# Substitutions in a minibinder against glutamyl-tRNA amidotransferase

The target was a bacterial glutamyl-tRNA amidotransferase.

Target sequence: MSLSQRITAELKEAIKAKDATRISCMRMLKADLKNKQVEKGSDLDDREIESVVSSLIRRGQEAAKEFRGGGRTDLAEKEEEEIRIFYEFLPEQLDSAEIEKKVKDIISELSATGTGDLGRVMKAAMAQMAGKVQGKEVNEIARKLLS

Starting binder sequence: SIFEELEEMREEILRRVVREPDPESRRKALKKELRRLARSIARRLGFEISDEEIDDYVDDAIADVDMTDPAFIRDTIYLFFRRLLRLAFRRRRR

Modelled complex:
């Protein structure tokens, strides 16, 4: 079952269950996918859909941070609930220790020595770990290791 | 605070909608009230949103709501409120 077919099926089940949060998540995801499909001019493959999901997660994390900074833990927790729902559509994510280990290995393989090599390291890292990591986290780890 | 004022608006919207006698009247009231909420949030938090965008967000939010279920209506209002706050944060940072 394609990721697109799964998203459509999950929306249908959420409606039957009257799960307002899941309905909202699935409709927001479908809207972003439609916009991306129009921009591309053809159907999205699963990797492209995963990229859209990752973007929604990142934006949700930013919103949760804003809500906590403003003293609205209740709103932040609802953002985090939605983030967990979006992660259901991605492969199992690597933790920071796993990311750091892989980035260290990549730096060694490429003989990278400084921040001038960041682009090469990022290209290799994202090629190896695509869909299992947030690019911002990989970038932060790579910058730290190359500095 | 502005969040307390917006919270009071959410609670008042629920009361206005559920006092309507039938599902069609409730849907119409909810649509009207959410459009007003969106404009109020945009004005108070200082971000731009067009009438067309507001209509799209509102129509999407209410499309699958069971208007006989006050808890579902309450959850819808809350989720819509959160969507507008997320948008405000994003657009205020441009």

Nothing here was measured in the laboratory: all structures and effects on binding are computational predictions.

Step 1. In the presence of the binder substitutions Asp60Gln, Arg83Phe and Arg93Lys, predicted binding was greatly diminished. The variant could not be placed reliably on the target. In the starting design, Asp60 in helix 3 had grazed target Arg27, while in helix 4 Arg83 lay against target Met28 and Arg93 formed a salt bridge with target Glu66. Two charges were removed together, so no single cause stood out, and the starting design remained the running best.

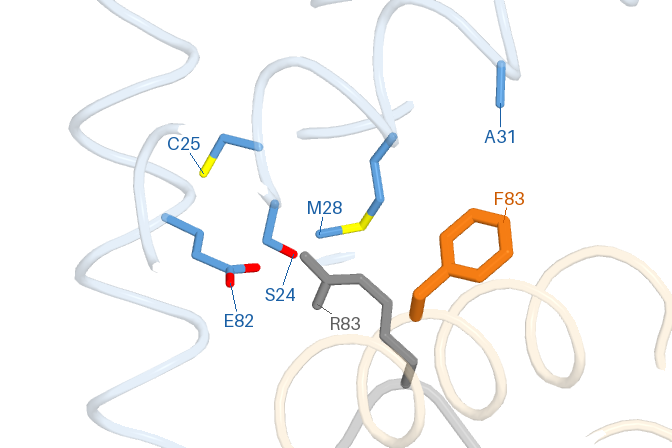
Arg83Phe near target Ser24, Met28 and Glu82, with the old side chain in gray, the new one in orange and target residues in blue. Only one of the repeated predictions is pictured each time, with dashes for its possible hydrogen bonds; a bond that most other predictions lack is treated as absent in the text.

Step 2. The binder carrying Asp66Tyr and Leu85Phe was predicted to underperform the running best by a wide margin. Its position on the target became uncertain. The loop residue Asp66 had paired with target Lys18, an ionic bond that tyrosine cannot make. Leu85 in helix 4 had rested on target Phe67, where a rigid ring may have fitted less well.

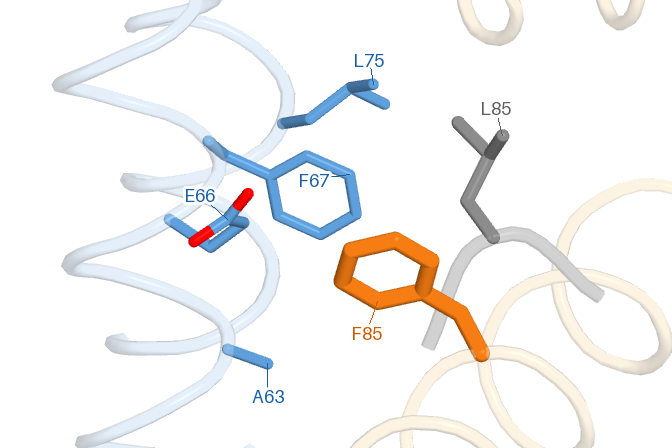
Leu85Phe beside target Ala63, Glu66, Phe67 and Leu75.

Step 3. With Ala63Asn, Asp64Leu and Phe89Arg, modelled binding suffered badly. No dependable complex emerged. Binder Ala63 had only brushed target Arg27, but the adjoining loop residue Asp64 had formed a salt bridge with it and touched target Ile15. Phe89 in helix 4 had covered target Glu66 and Phe67. Losing the bridge or bringing a charge to that aromatic surface could each have been costly.

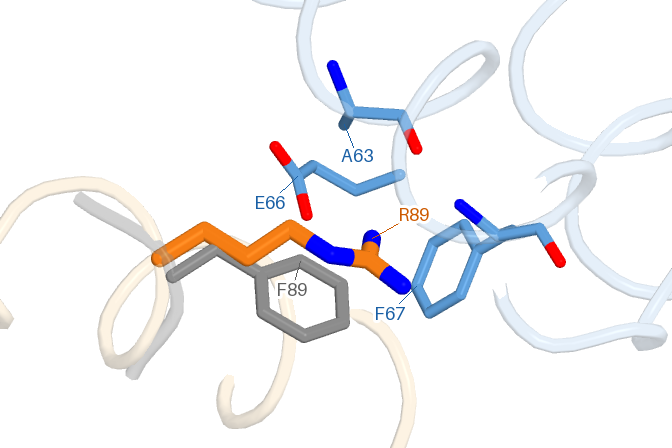
Phe89Arg, overlaid on the earlier pose, with target Ala63, Glu66 and Phe67.

Step 4. For the Glu7Asp, Asp69Ala and Phe72Val variant, predicted affinity declined steeply. The binding mode was left unresolved. Glu7 in helix 1 and Asp69 in the loop had been marginal, near target Arg72 and Lys18 respectively. Binder Phe72 in helix 4 had packed against target Lys18 and Ala20, making its replacement by the smaller valine a plausible cause.

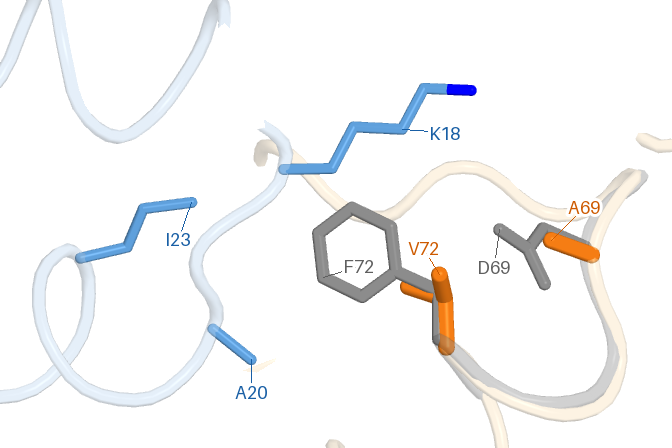
Phe72Val and Asp69Ala, overlaid on the earlier pose, with target Lys18, Ala20 and Ile23.

Step 5. With Phe72Arg, Tyr78Phe and Arg82Lys present, computed binding was much weaker. There was no trustworthy placement. Binder Phe72 had lain beside target Lys18, which could repel an arginine, and Tyr78 had leaned on target Leu75 and Lys78. Arg82, also in helix 4, had touched both of those residues, hydrogen-bonded to the Lys78 backbone and bridged target Glu79 and Glu82. Lysine kept the charge but lacked the broad guanidinium group suited to such a network.

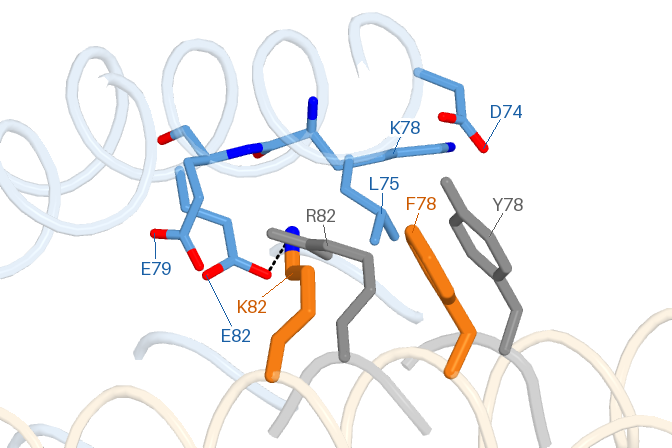
Arg82Lys and Tyr78Phe among target Asp74, Leu75, Lys78, Glu79 and Glu82.

Step 6. The binder bearing Asp60Ser and Arg82Met fell far short of the running best in predicted binding. It too lacked a well-defined pose. Methionine could mimic the nonpolar stem of binder Arg82 but not its salt bridges to target Glu79 and Glu82. Since Asp60 had only skimmed target Arg27, the loss of the arginine seemed the likelier explanation.

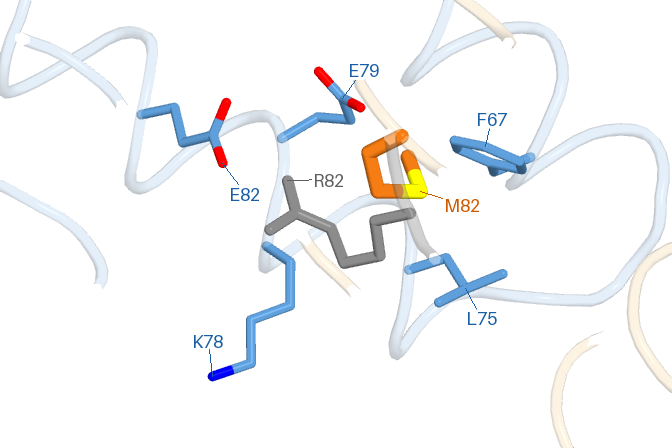
Arg82Met with target Phe67, Leu75, Lys78, Glu79 and Glu82.

Step 7. As for Asp66Ser and Arg83Lys, predicted binding suffered heavily. The arrangement of the two proteins was doubtful. Serine removed the charge that had paired binder Asp66 with target Lys18, while lysine altered the side chain lying on target Met28. The shared result with step 2 suggested that Asp66 mattered, although it was never changed alone.

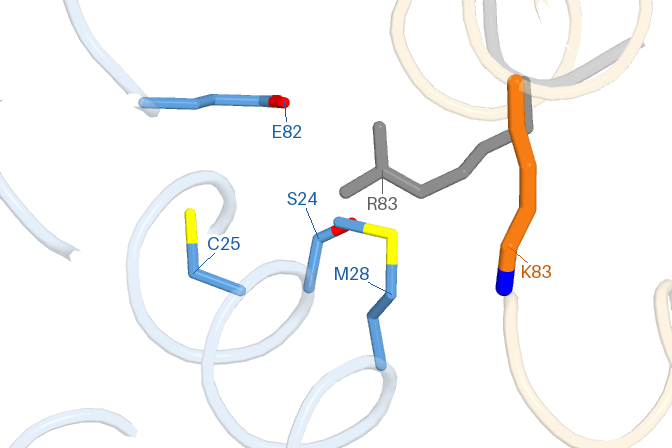
Arg83Lys, overlaid on the earlier pose, with target Ser24, Cys25, Met28 and Glu82.

Step 8. For the Phe3Val and Leu79Tyr variant, computed affinity held roughly steady. Binder Leu79 in helix 4 had touched target Ala20; tyrosine also reached target Thr21 and Ser24 and hydrogen-bonded to Thr21. Position 3 in helix 1 stayed peripheral. Binder Asp69 gained a salt bridge to target Lys18, but Arg93 lost its bridge to target Glu66 and Phe72 left target Ala20. Gains and losses apparently cancelled, and neither substitution was kept.

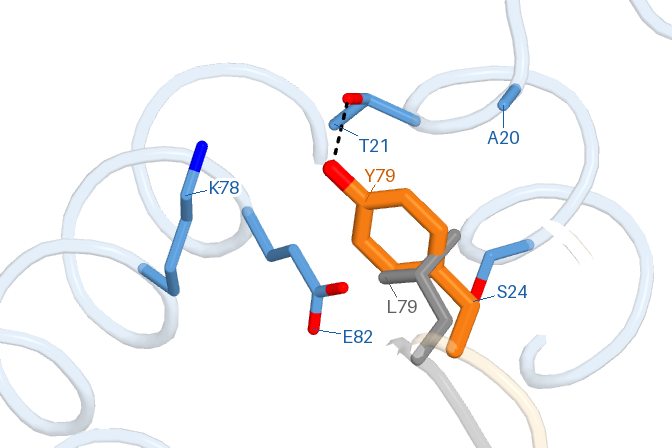
Leu79Tyr with target Ala20, Thr21 and Ser24.

Step 9. In the presence of Phe3Leu, Asp69His and Arg93Ser, expected binding dropped sharply. No convincing pose was found. Binder Phe3 and Asp69 had made only glancing contact with target Arg72 and Lys18. Serine could not replace the bridge from Arg93 to target Glu66, but that bridge had also vanished in step 8 without a net penalty. The contacts did not explain so large a drop.

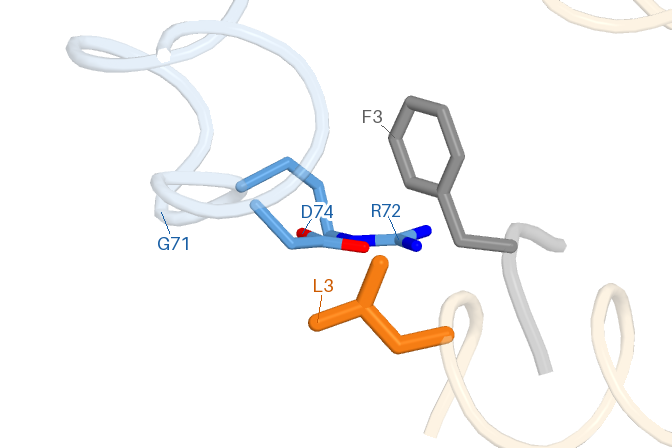
Phe3Leu, overlaid on the earlier pose, with target Gly71, Arg72 and Asp74.

Step 10. The binder carrying Leu79Ile and Phe89Met outperformed the running best in predicted binding. Ile79 kept the contact with target Ala20 and added Thr21, while Met89 preserved the packing on target Glu66 and Phe67. Binder Asp69 formed a salt bridge with target Lys18, and Arg82 gained contact with target Phe67 while losing its backbone hydrogen bond to target Lys78. The branched isoleucine and flexible methionine may have let helix 4 seat better. Both were carried forward in the new running best.

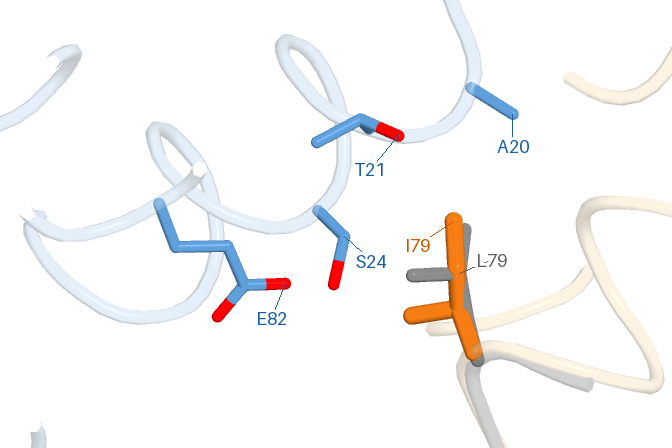
Leu79Ile with target Ala20, Thr21, Ser24 and Glu82.

Step 11. With Phe3Trp and Arg86Val, modelled binding suffered severely. The complex could no longer be predicted with assurance. Binder Phe3 had held no consistent contact, whereas Arg86 in helix 4 had lain on target Ala63 and formed a salt bridge with target Glu79. Valine has neither that reach nor that charge and is a poor helix former, making it the more probable cause.

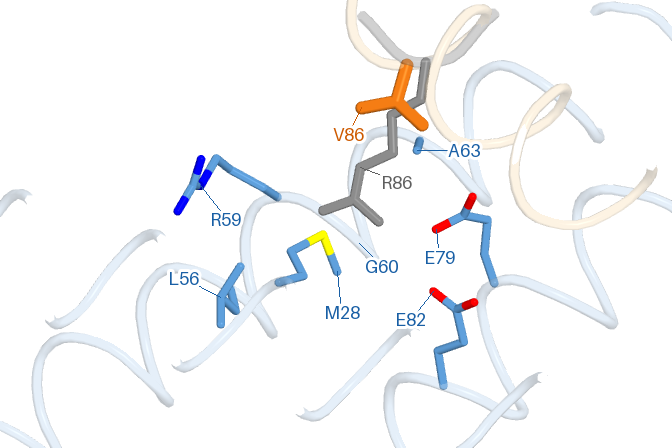
Arg86Val, overlaid on the earlier pose, with target Arg59, Ala63, Glu79 and Glu82.

Step 12. For the Arg82Tyr, Arg86Thr and Arg90Asp variant, predicted affinity declined drastically. Its docking was indeterminate. Binder Arg90 in helix 4 had sat near the like charge of target Arg59, so aspartate could in principle have helped. However, the other substitutions removed the arginines that paired with target Glu79 and Glu82, which probably outweighed any relief.

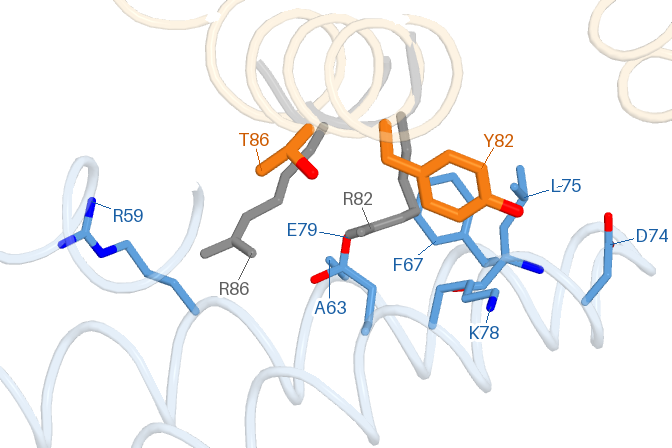
Arg82Tyr and Arg86Thr, overlaid on the earlier pose, with target Ala63, Phe67, Leu75, Lys78 and Glu79.

Step 13. In the presence of Asp64Glu, Asp75Glu and Ile79Leu, computed binding was greatly diminished. Binder Glu64 kept the contacts with target Ile15 and Arg27 and added Ile23, while Glu75 in helix 4 packed on target Ala20 and bridged to target Lys78. But Leu79 gave up target Thr21, binder Arg82 left target Phe67, and Arg83 lost the hydrogen bond to target Ser24 and salt bridge to target Glu82 that it had in the running best. The new contacts apparently could not make up for these losses along helix 4.

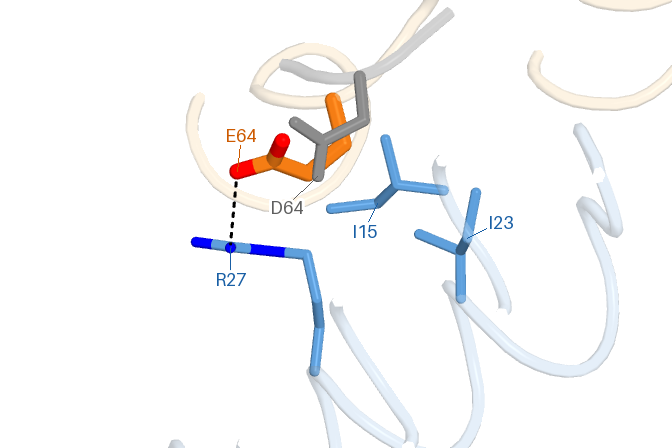
Asp64Glu with target Ile15, Ile23 and Arg27.

Step 14. The binder with Ile79Val, Arg82Asp and Leu85Ile was predicted to bind far less well than the running best. The pose shifted. Val79 lost hold of target Ala20 and Thr21, though Ile85 still met target Phe67. Binder Asp82 abandoned target Glu79 and Glu82 for a salt bridge with target Arg72, close to the like charge of target Asp74. Binder Asp64 also traded target Ile15 and Arg27 for Lys18. Reversing a charge opposite an acidic patch plausibly drove the movement.

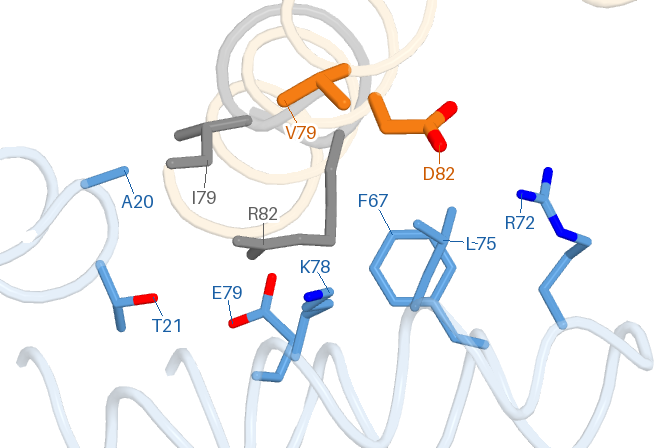
Arg82Asp and Ile79Val with target Ala20, Thr21, Phe67, Arg72 and Glu79.

Step 15. As for Asp69Pro, Arg83Gln and Leu85Ile, predicted binding suffered. The binder adopted a different pose, in which Pro69 lacked the former bridge to target Lys18 and Ile85 no longer held target Phe67. Arg83 had engaged target Ser24, Met28 and Glu82, whereas Gln83 hydrogen-bonded to the backbone of target Ala31 and, through its own backbone, to target Asn35. The lost salt bridges may have helped hold the earlier orientation.

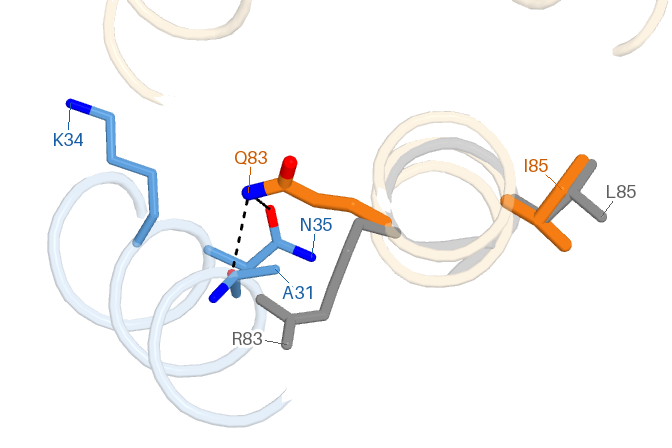
Arg83Gln and Leu85Ile near target Ala31, Lys34 and Asn35, with the old binder overlaid on the new pose.

Step 16. For the Asp64Val and Asp66Gln variant, expected affinity fell steeply. No reliable binding mode remained. These binder loop aspartates had paired with target Arg27 and Lys18 respectively. Neutralizing both probably left the loop without enough acidic character for that basic part of the target.

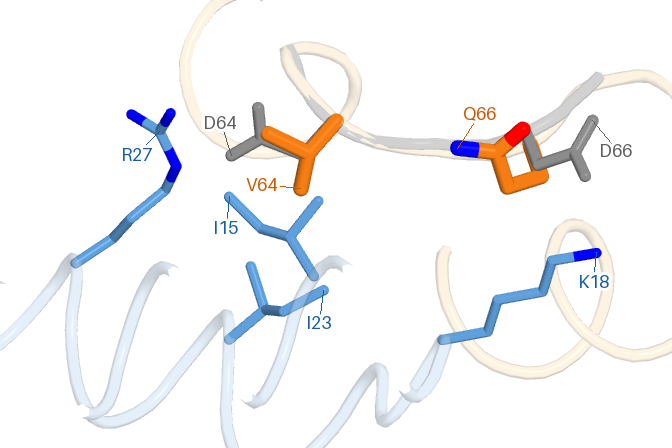
Asp64Val and Asp66Gln, overlaid on the earlier pose, with target Ile15, Lys18, Ile23 and Arg27.

Step 17. With Glu7Ser, Asp60Asn and Leu85Ile present, modelled binding was diminished. In the running best, binder Glu7 and Asp60 had formed salt bridges with target Arg72 and Arg27. Ser7 made no lasting contact, and Asn60 only grazed target Arg27 and Ala31. Ile85 stayed on target Phe67, but binder Arg82 lost its packing on target Phe67 and Glu79. These outer charges may therefore have contributed, though their effect could not be separated from that of Ile85.

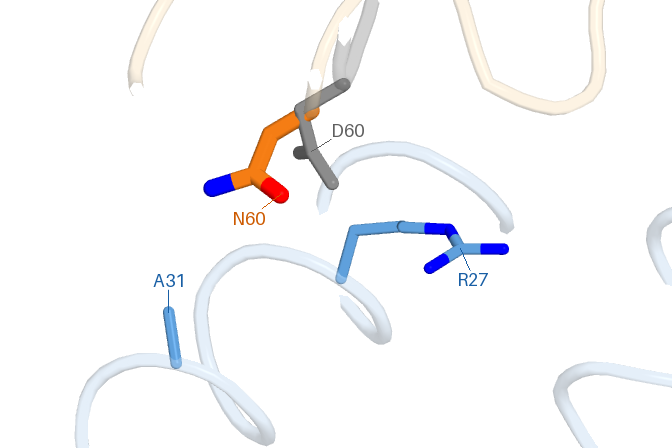
Asp60Asn with target Arg27 and Ala31.

Step 18. The binder carrying Phe3Trp, Ala63Glu and Asp64Tyr outperformed the running best in predicted binding. Tyr64 gave up the aspartate's salt bridge but packed across target Ile15, Ile23 and Arg27. Binder Glu63, where alanine had scarcely reached, now paired with target Arg27. Moving the charge one residue along apparently freed position 64 to cover nonpolar surface, a compensation missing with leucine or valine in steps 3 and 16. Trp3 only brushed target Arg72, and binder Glu7 came near the like charge of target Asp74. All three substitutions were kept, with their separate contributions unknown.

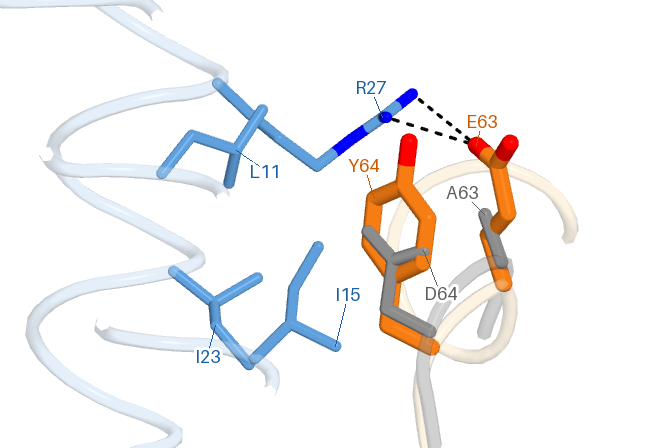
Asp64Tyr and Ala63Glu with target Leu11, Ile15, Ile23 and Arg27.

The step 18 design was the best overall, with a confidently modelled interface and far better predicted binding than the start. It carried Phe3Trp, Ala63Glu, Asp64Tyr, Leu79Ile and Phe89Met.

Final binder sequence: SIWEELEEMREEILRRVVREPDPESRRKALKKELRRLARSIARRLGFEISDEEIDDYVDDAIEYVDMTDPAFIRDTIYIFFRRLLRLAMRRRRR

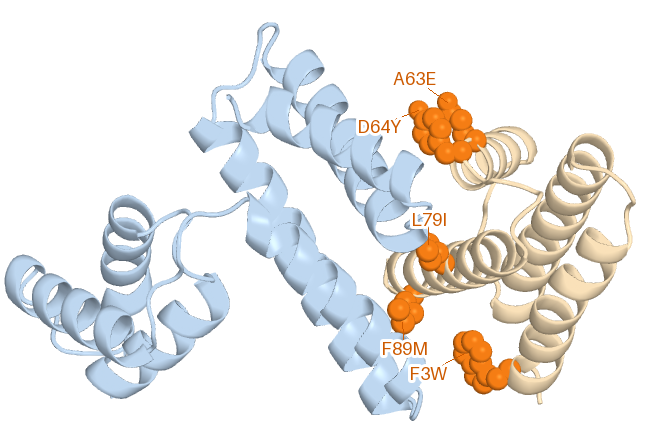
The whole final complex, with the target in pale blue, the binder in pale orange and side chains that differ from the start as orange spheres.

The predictions favored a binder whose helix 4 combined positive charge with nonpolar packing. Arginines at binder positions 82, 83 and 86 served target Glu79 and Glu82 while lying against target Leu75, Met28 and Ala63 respectively. Around them, binder Leu85 and Met89 covered target Phe67, Ile79 fitted target Ala20 and Thr21, Phe72 covered target Lys18, Ala20 and Ile23, and Tyr78 packed on target Leu75 and Lys78 while hydrogen-bonding to target Asp74.

From helix 3 and the following loop, the predictions favored acids and an aromatic ring: binder Asp60 and Glu63 for target Arg27, Asp66 for target Lys18, and Tyr64 over target Ile15 and Ile23. Binder Glu7 added an outer salt bridge to target Arg72.

They disfavored replacing binder arginines 82, 83 or 86 (even with lysine, tried at 82 and 83), removing Asp66, replacing Phe72 or Leu85, and neutralizing position 64 without a neighboring acid for target Arg27. Every step changed several residues, so these preferences remain inferences. The like-charge pairings of binder Arg90 with target Arg59 and binder Glu7 with target Asp74 persisted, and neither was tested alone.